The binder covered a patch of SseE, a secretion system effector from Shewanella, where the face of a β-sheet met neighbouring loops and a short stretch of helix. Aromatic and aliphatic side chains lay there among charged ones. The starting design, a 65-residue minibinder with three helices, touched this surface mainly through its first and third.

Target sequence: MDPVTLYLAKQGIEVSSAYFESSQFEWGKSWDTQHWSLVYRVDDNTLTICDFSSKGNNTGISSAVSQLVEQLKLIRHRVPEIKQIRGMVIHDACLPALGLARKALQNVLIKQGAKEVHQADGTWLVY

Starting binder: DPAEELAKSARSYFKYYHVLEVLEQQPHREEAERLKRALVRGPPEEALAAMEDLRELIRRVEAAR

Modelled complex:
């Protein structure tokens, strides 16, 4: 059990395995709330945000992002094994229609201290 | 239209990327790295093909289990 999943369990929050489509291939842990859902993975000292979506209509995206960022800050401070949080790879040429929602999320994360890091496989936001 | 089809799949893009990161752990590393490059840096038709190739790779991985 990774240290983030253990921390959430101590807070009374149960997460489930996230499976790819209809397969049995586990690719992360799913943390599902009334307002949003999150798929994450912990590798060594890094918490990777693999997927994030708000529930309800489109007008709740900014609030859901702010709630996510607040929870990530709590994890970063309260789970000592986590030294880095990363996520969100952008490929502008492939995802122009996604750009507005993506840029809003990036802007919030950057305002909260995330940095863009370019690697061979893409651009990451690191916190 | 590949660009339009890719835009329809935009919500899934991060799922495909992160599934490929899991597959990069042995023994599928070389194929997963190739598909990630196509997804991230390829034109829309190559990104769509990489998404379908990932689904097929997952089917093969599960069939081998």
């Amino acid at each position: 059990m990774d240290p983030v999943t253990l921390y959430l369990a101590k807070q009374g929050i149960e997460v489930s395995s996230a499976y790819f489509e209809s397969s049995q291939f586990e690719w992360g842990k799913s943390w599902d709330t009334q307002h949003w859902s999150l798929v994450y993975r912990v590798d060594d000292n890094t918490l990777t945000i693999c997927d994030f979506s708000s529930k309800g209509n489109n007008t709740g995206i900014s609030s859901a992002v702010s709630q996510l960022v607040e929870q990530l800050k709590l994890i970063r401070h309260r789970v000592p094994e986590i030294k880095q949080i990363r996520g969100m790879v952008i490929h502008d040429a492939c995802l122009p229609a996604l750009g507005l929602a993506r840029k809003a999320l990036q802007n919030v994360l950057i305002k909260q201290g995330a940095k863009e890091v370019h690697q061979a496989d893409g651009t990451w936001l690191v916190y | 239209d590949p660009a339009e089809e890719l835009a329809k799949s935009a919500r899934s893009y991060f799922k495909y990327y992160h599934v490929l990161e899991v597959l990069e752990q042995q023994p599928h590393r070389e194929e997963a790295e190739r598909l990630k490059r196509a997804l991230v840096r390829g034109p829309p038709e190559e990104a769509l093909a990489a998404m379908e190739d990932l689904r097929e790779l997952i089917r093969r991985v599960e069939a081998a289990r």

All structures and effects on binding were computed, and none was tested by experiment. Each round made replacements in the reference, meaning the best design up to that point, and was compared with it.

## Round 1: V40A and E62K

Binder Val40, in helix 2, made a backbone hydrogen bond to target His91. Binder Glu62, in helix 3, lay against target Ser23 and Gln24 and hydrogen-bonded to the backbone of Gln24 and Phe25. With V40A and E62K in place, predicted binding was weaker, and both were dropped.

Ala40 touched target Asp121 instead, while Lys62 stayed beside the loop but lost the bond to Phe25. Either replacement could have been responsible.

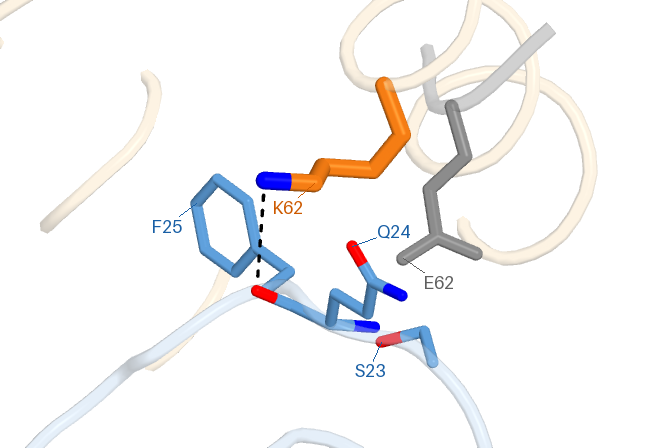
E62K beside target Ser23, Gln24 and Phe25, with the old side chain gray, the new one orange and target residues blue. These views use one predicted model apiece and draw its polar contacts as dashes; the discussion ignores those that don't recur across predictions.

## Round 2: K15M

Binder Lys15, in helix 1, rested on target Trp27. K15M gave a likely better binder and became the reference.

Methionine kept that contact and also reached target Phe20. Its flexible, uncharged chain probably suited the space between these aromatic rings.

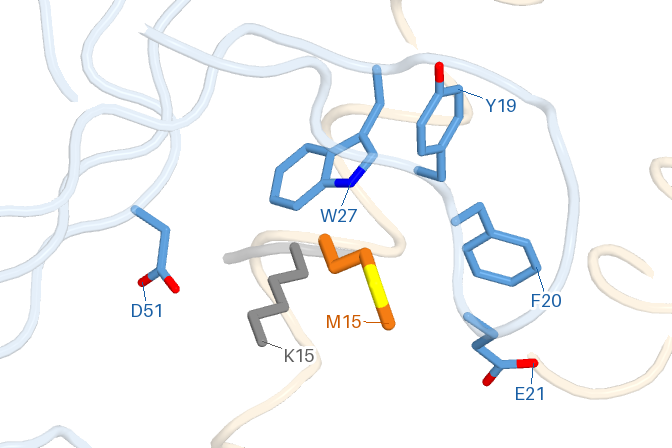
K15M near target Phe20, Glu21 and Trp27.

## Round 3: F14R

Binder Phe14, in helix 1, packed against target Met88, Ile90, Leu98 and Arg102. Introducing F14R left predicted binding essentially intact, and the reference stood.

Arginine lost Leu98 and put its charge near Arg102, but hydrogen-bonded to the Met88 backbone. The gain may have offset the costs.

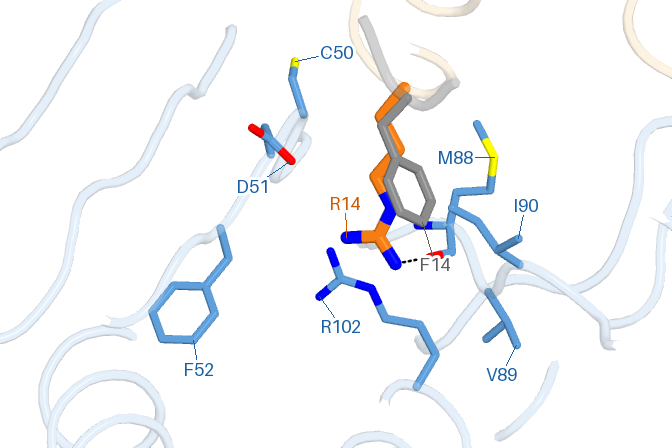
F14R among target Met88, Ile90 and Arg102.

## Round 4: Y17W

Binder Tyr17, in helix 1, lay on target Met88 and Trp124 and hydrogen-bonded to Asp121. With Y17W in place, modelled binding was weaker, so tyrosine stayed.

Tryptophan touched the same residues without the hydrogen bond, suggesting that the tyrosine hydroxyl was a useful partner for the target's carboxylate.

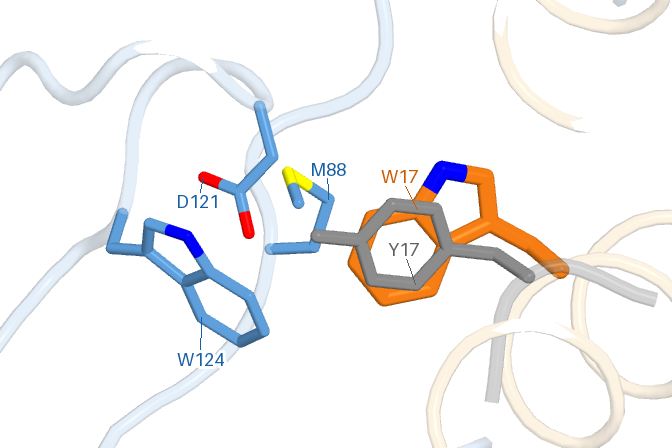
Y17W beside target Met88, Asp121 and Trp124.

## Round 5: Y16F and H18F

In helix 1, binder Tyr16 touched target Phe20 and hydrogen-bonded to target Glu21, while binder His18 sat against target Trp27, Cys50 and Trp124. Y16F with H18F made a likely better binder, and both were carried forward.

Phe16 kept only the Phe20 contact, and Phe18 added target Thr48. Elsewhere, binder Tyr17 packed against target Asp121, and binder Tyr13 left target Ile90. A nonpolar ring plausibly suited the site between the tryptophans better than histidine, although neither replacement was tried alone.

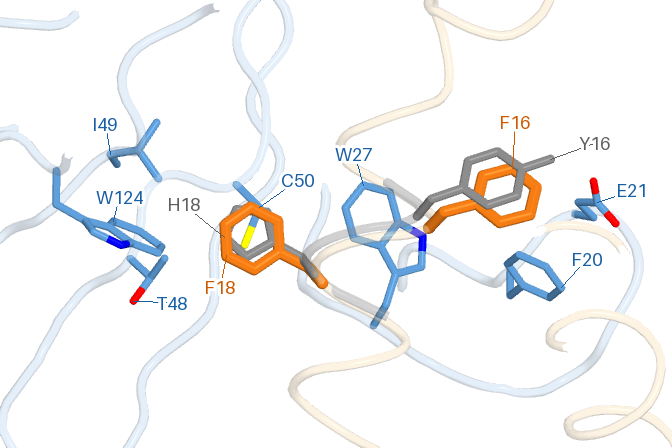
H18F and Y16F with target Phe20, Glu21, Trp27, Thr48, Cys50 and Trp124.

## Round 6: V61I

Binder Val61, in helix 3, touched target Phe25. Introducing V61I made little difference to expected binding, and valine was retained.

Isoleucine had no consistent contact with the target, so this position probably contributed little.

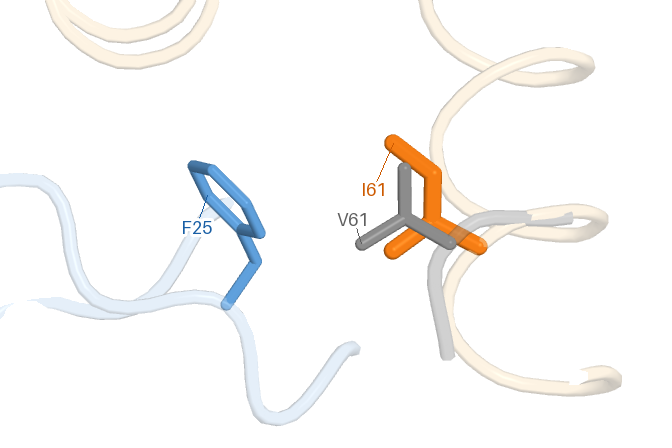
V61I near target Phe25.

## Round 7: F14R and Q25R

Binder Phe14 lay against target Met88, Ile90 and Arg102, and binder Gln25, in a loop, only grazed target Arg41 and Asp43. With F14R and Q25R in place, predicted binding was far weaker, and the pair was discarded.

The binder could not be placed reliably, leaving no contacts to interpret. F14R alone had been tolerated, which cast suspicion on Q25R or the combination, though the reference had since changed.

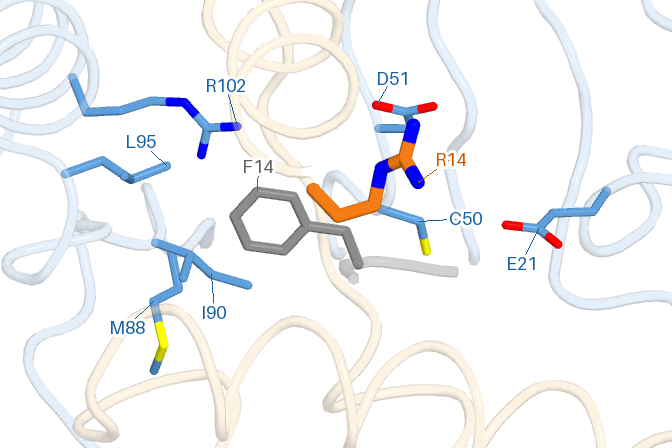
F14R with target Met88, Ile90 and Arg102.

## Round 8: I58V

Binder Ile58, in helix 3, packed against target Phe20 and Phe25. I58V was predicted to be on par with the reference and was not adopted.

Valine reached both rings, so the extra carbon of isoleucine appeared dispensable.

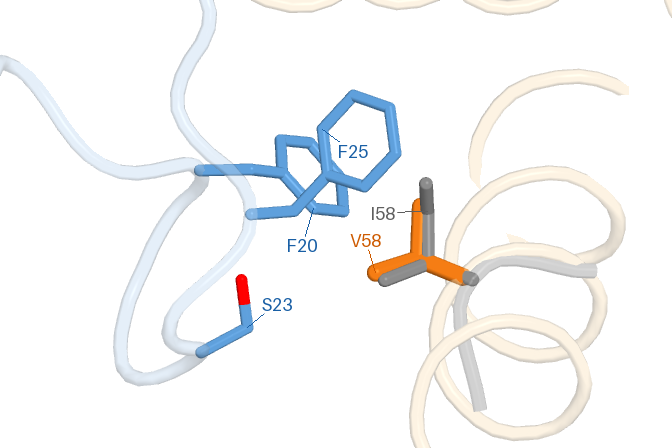
I58V beside target Phe20 and Phe25.

## Round 9: Y13F and V19T

In helix 1, binder Tyr13 had no lasting target contact, while binder Val19 touched target Phe20, Phe25 and Trp27. Introducing Y13F and V19T raised predicted binding, making this design the reference.

Phe13 settled against target Met88 and Leu95, Thr19 kept Phe20 and Phe25 but lost Trp27, and binder Phe14 gained target Asp51. Removing the hydroxyl may have let the ring at position 13 join a nonpolar patch, but the credit could not be divided between the replacements.

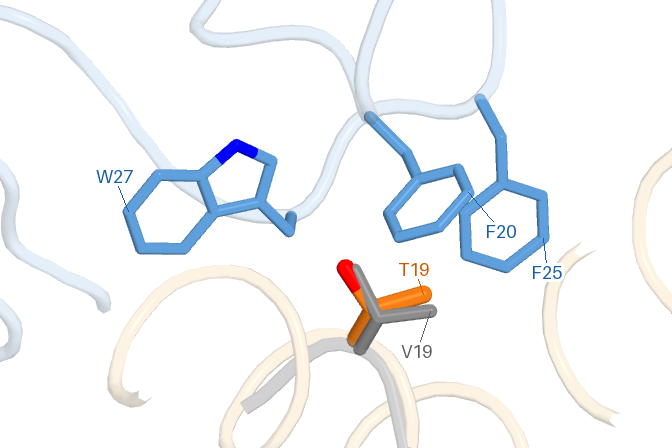
V19T among target Phe20, Phe25 and Trp27.

## Round 10: E62S

Binder Glu62 still lay along target Ser23 and Gln24, bonded to the backbone of Gln24 and Phe25. With E62S in place, computed binding was weaker, and glutamate stayed.

Serine made no steady contact and was probably too short to reach the loop.

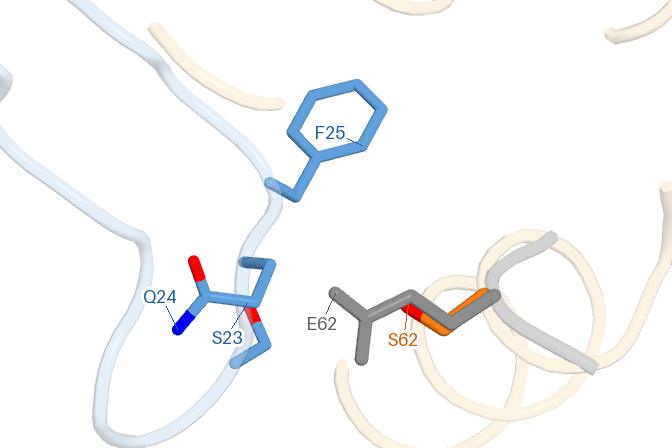
E62S near target Ser23, Gln24 and Phe25.

## Round 11: F16H and E21M

Binder Phe16 rested on target Phe20. Binder Glu21, in helix 1, formed a salt bridge with target Arg86 while lying near the like-charged Asp121. F16H with E21M gave a likely poorer binder, and neither was kept.

His16 still touched Phe20, but Met21 merely brushed target Arg41 and Arg86, and binder Phe13 lost target Met88. The missing salt bridge was a plausible cause, as was the more polar ring at position 16.

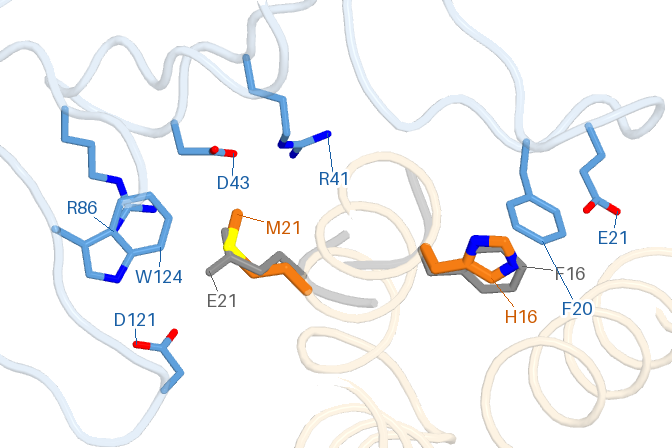
E21M and F16H with target Phe20, Arg41, Arg86 and Asp121.

## Round 12: E62L

This round returned to binder Glu62 and its hold on the target loop from Ser23 to Phe25. Introducing E62L left expected binding about the same, and the reference was unchanged.

Leucine gave up the hydrogen bonds and packed against Phe25. Nonpolar contact apparently could substitute for them, whereas serine had offered neither.

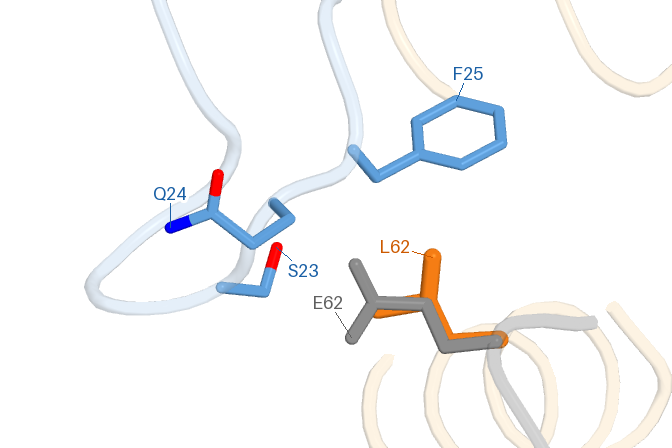
E62L beside target Ser23, Gln24 and Phe25.

## Round 13: F16M and Q25I

Binder Phe16 lay on target Phe20, and binder Gln25 skimmed target Arg41 and Asp43. With F16M and Q25I in place, predicted binding was much weaker, so both were dropped.

Met16 kept Phe20, while Ile25 had no stable contact. The binder shifted on the target, and its Glu21 gained a salt bridge to target Arg41. These contacts did not explain so large a loss, although replacing Gln25 was a feature shared with round 7.

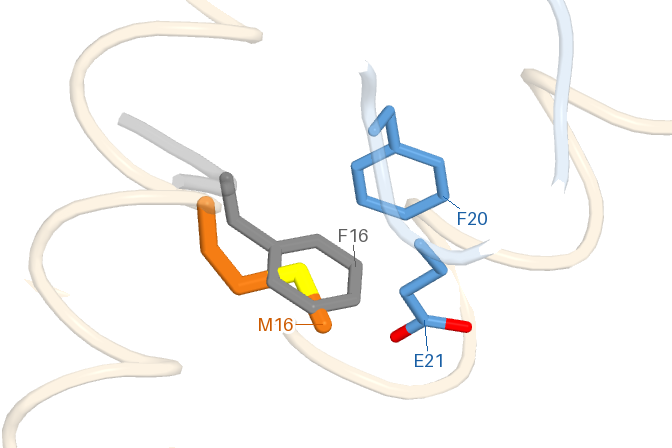
F16M near target Phe20 and Glu21.

## Round 14: F18W and V22A

Binder Phe18 sat against target Trp27, Thr48, Cys50 and Trp124, and binder Val22, a helical turn along, touched target Phe25 and Arg41. F18W with V22A gave a likely far poorer binder and was set aside.

Trp18 added Arg41, which Ala22 lost. Binder Phe13 also lost target Met88, and binder Tyr17 no longer packed against target Asp121 or Trp124. The larger ring may have displaced its neighbours, or alanine may have left a gap.

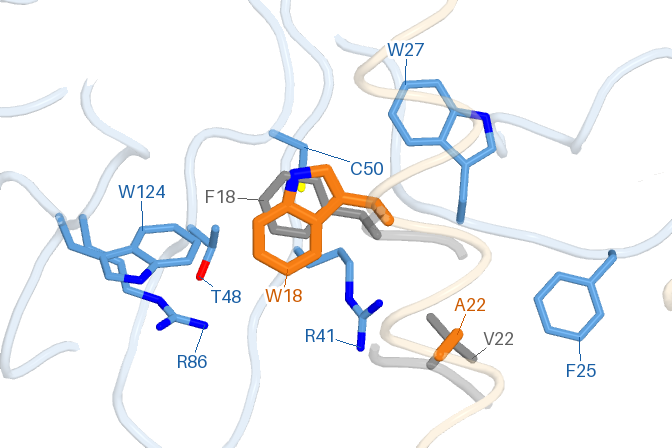
F18W and V22A among target Phe25, Trp27, Arg41, Cys50 and Trp124.

## Round 15: M15F

Binder Met15 touched target Phe20, Glu21 and Trp27. Introducing M15F sharply lowered predicted binding, and methionine remained.

Phenylalanine touched the same residues, so the contacts offered no explanation. A rigid ring may have fitted poorly where a flexible, uncharged chain could adapt.

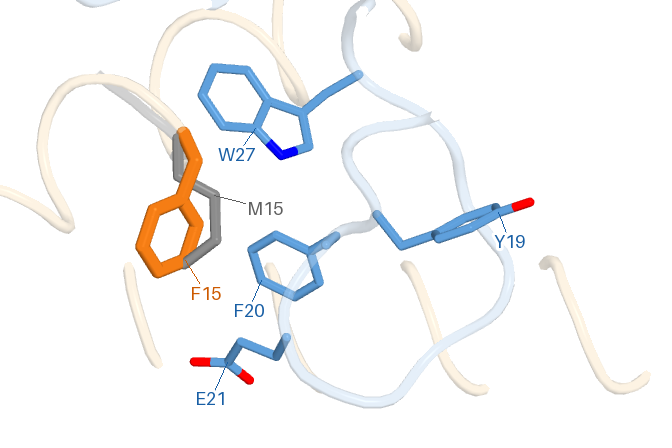
M15F beside target Phe20, Glu21 and Trp27.

## Round 16: A10S and F18K

Binder Ala10, in helix 1, touched target Leu95, and binder Phe18 occupied the site lined by target Trp27, Thr48, Cys50 and Trp124. With A10S and F18K in place, modelled binding was far weaker, and neither was retained.

No dependable binding orientation emerged. Burying a lysine charge in that largely nonpolar site would probably be costly, but serine's share was unknown.

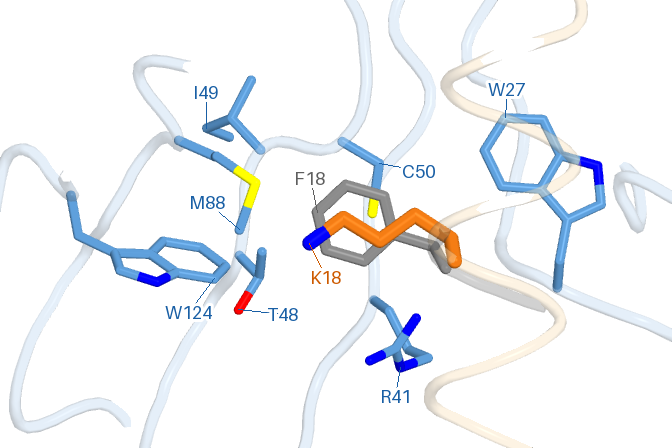
F18K with target Trp27, Thr48, Cys50 and Trp124.

## Round 17: F14L and R41H

Binder Phe14 contacted target Cys50, Asp51, Met88, Ile90, Leu98 and Arg102, while binder Arg41, in helix 2, scarcely reached target Ala120. F14L with R41H was predicted to match the reference roughly and was not carried forward.

Leu14 kept only Asp51 and Ile90, and binder Phe13 lost target Met88, but His41 hydrogen-bonded to the Ala120 backbone. Either that bond compensated, or the ring at position 14 mattered less than its contacts implied.

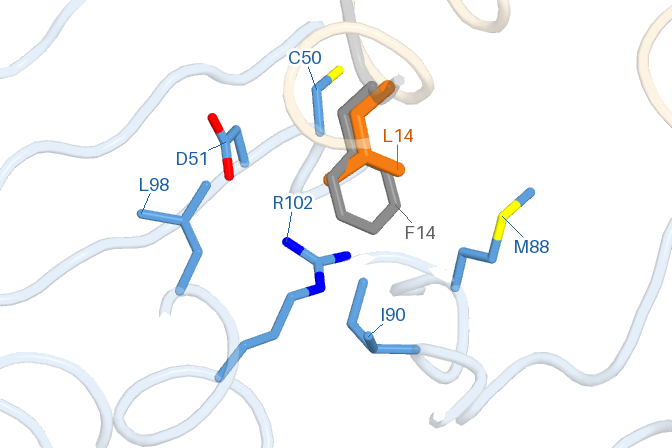
F14L among target Asp51, Met88, Ile90 and Arg102.

## Round 18: F14L and V22T

Binder Phe14 had those same contacts, and binder Val22 lay against target Phe25 and Arg41. Introducing F14L and V22T greatly lowered predicted binding, and the pair was rejected.

Leu14 again kept only target Asp51 and Ile90. Thr22 touched Phe25 and hydrogen-bonded to target Arg41, as did the backbone of binder Phe18. Together with round 14, this suggested a need for valine's nonpolar bulk at position 22, though F14L without R41H might also have been costly.

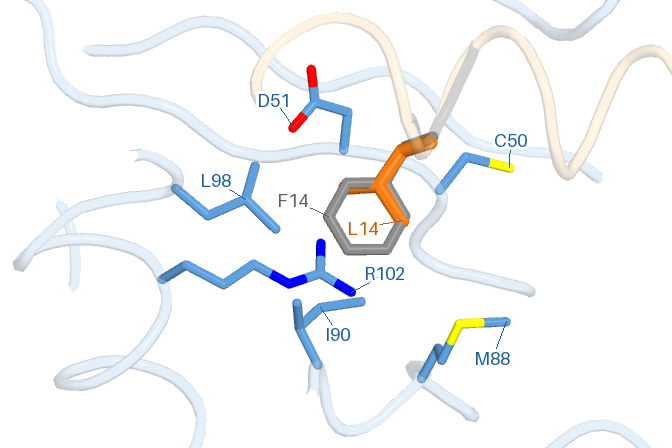
F14L with target Cys50, Asp51, Met88, Ile90, Leu98 and Arg102.

## The resulting design

The best design came from round 9 and carried Y13F, K15M, Y16F, H18F and V19T, all in helix 1. It was predicted to bind far better than the start, with a confidently modelled interface.

Final binder: DPAEELAKSARSFFMFYFTLEVLEQQPHREEAERLKRALVRGPPEEALAAMEDLRELIRRVEAAR

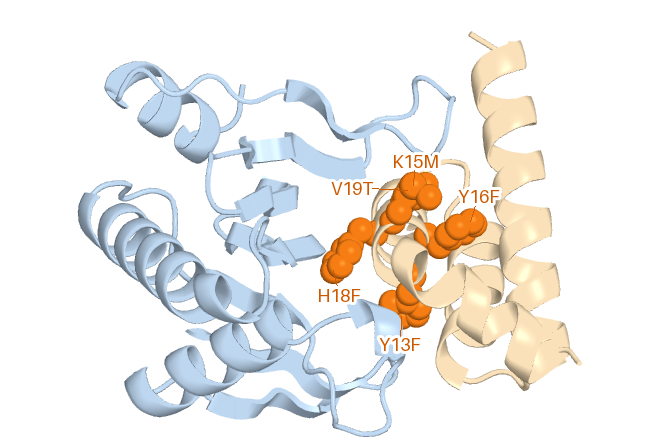
The whole final complex, with the target pale blue, the binder pale orange and side chains that differ from the start as orange spheres.

## What the target wanted

The predictions favored a largely nonpolar face on helix 1, sized to fit. The clearest single preferences were flexible methionine at binder position 15, against target Phe20 and Trp27, and tyrosine at 17, bonded to target Asp121. Paired replacements supported phenylalanine at 18 between target Trp27 and Trp124, at 13 on target Met88 and Leu95, and at 16 on target Phe20, with threonine acceptable at 19. They also argued, less directly, for keeping binder Val22, Gln25 and Glu21, the last salt-bridged to target Arg86. Binder Phe14 had broad contacts but could be replaced in some settings.

Helix 3 covered target Phe20 and Phe25 and accepted either valine or isoleucine at 58 and 61. Position 62 needed to reach the target loop, through glutamate's hydrogen bonds or leucine's packing.

The predictions disfavored phenylalanine at binder position 15, tryptophan at 17 and serine at 62. On the evidence of pairs alone, they also warned against tryptophan or lysine at 18, alanine or threonine at 22, and arginine or isoleucine at 25.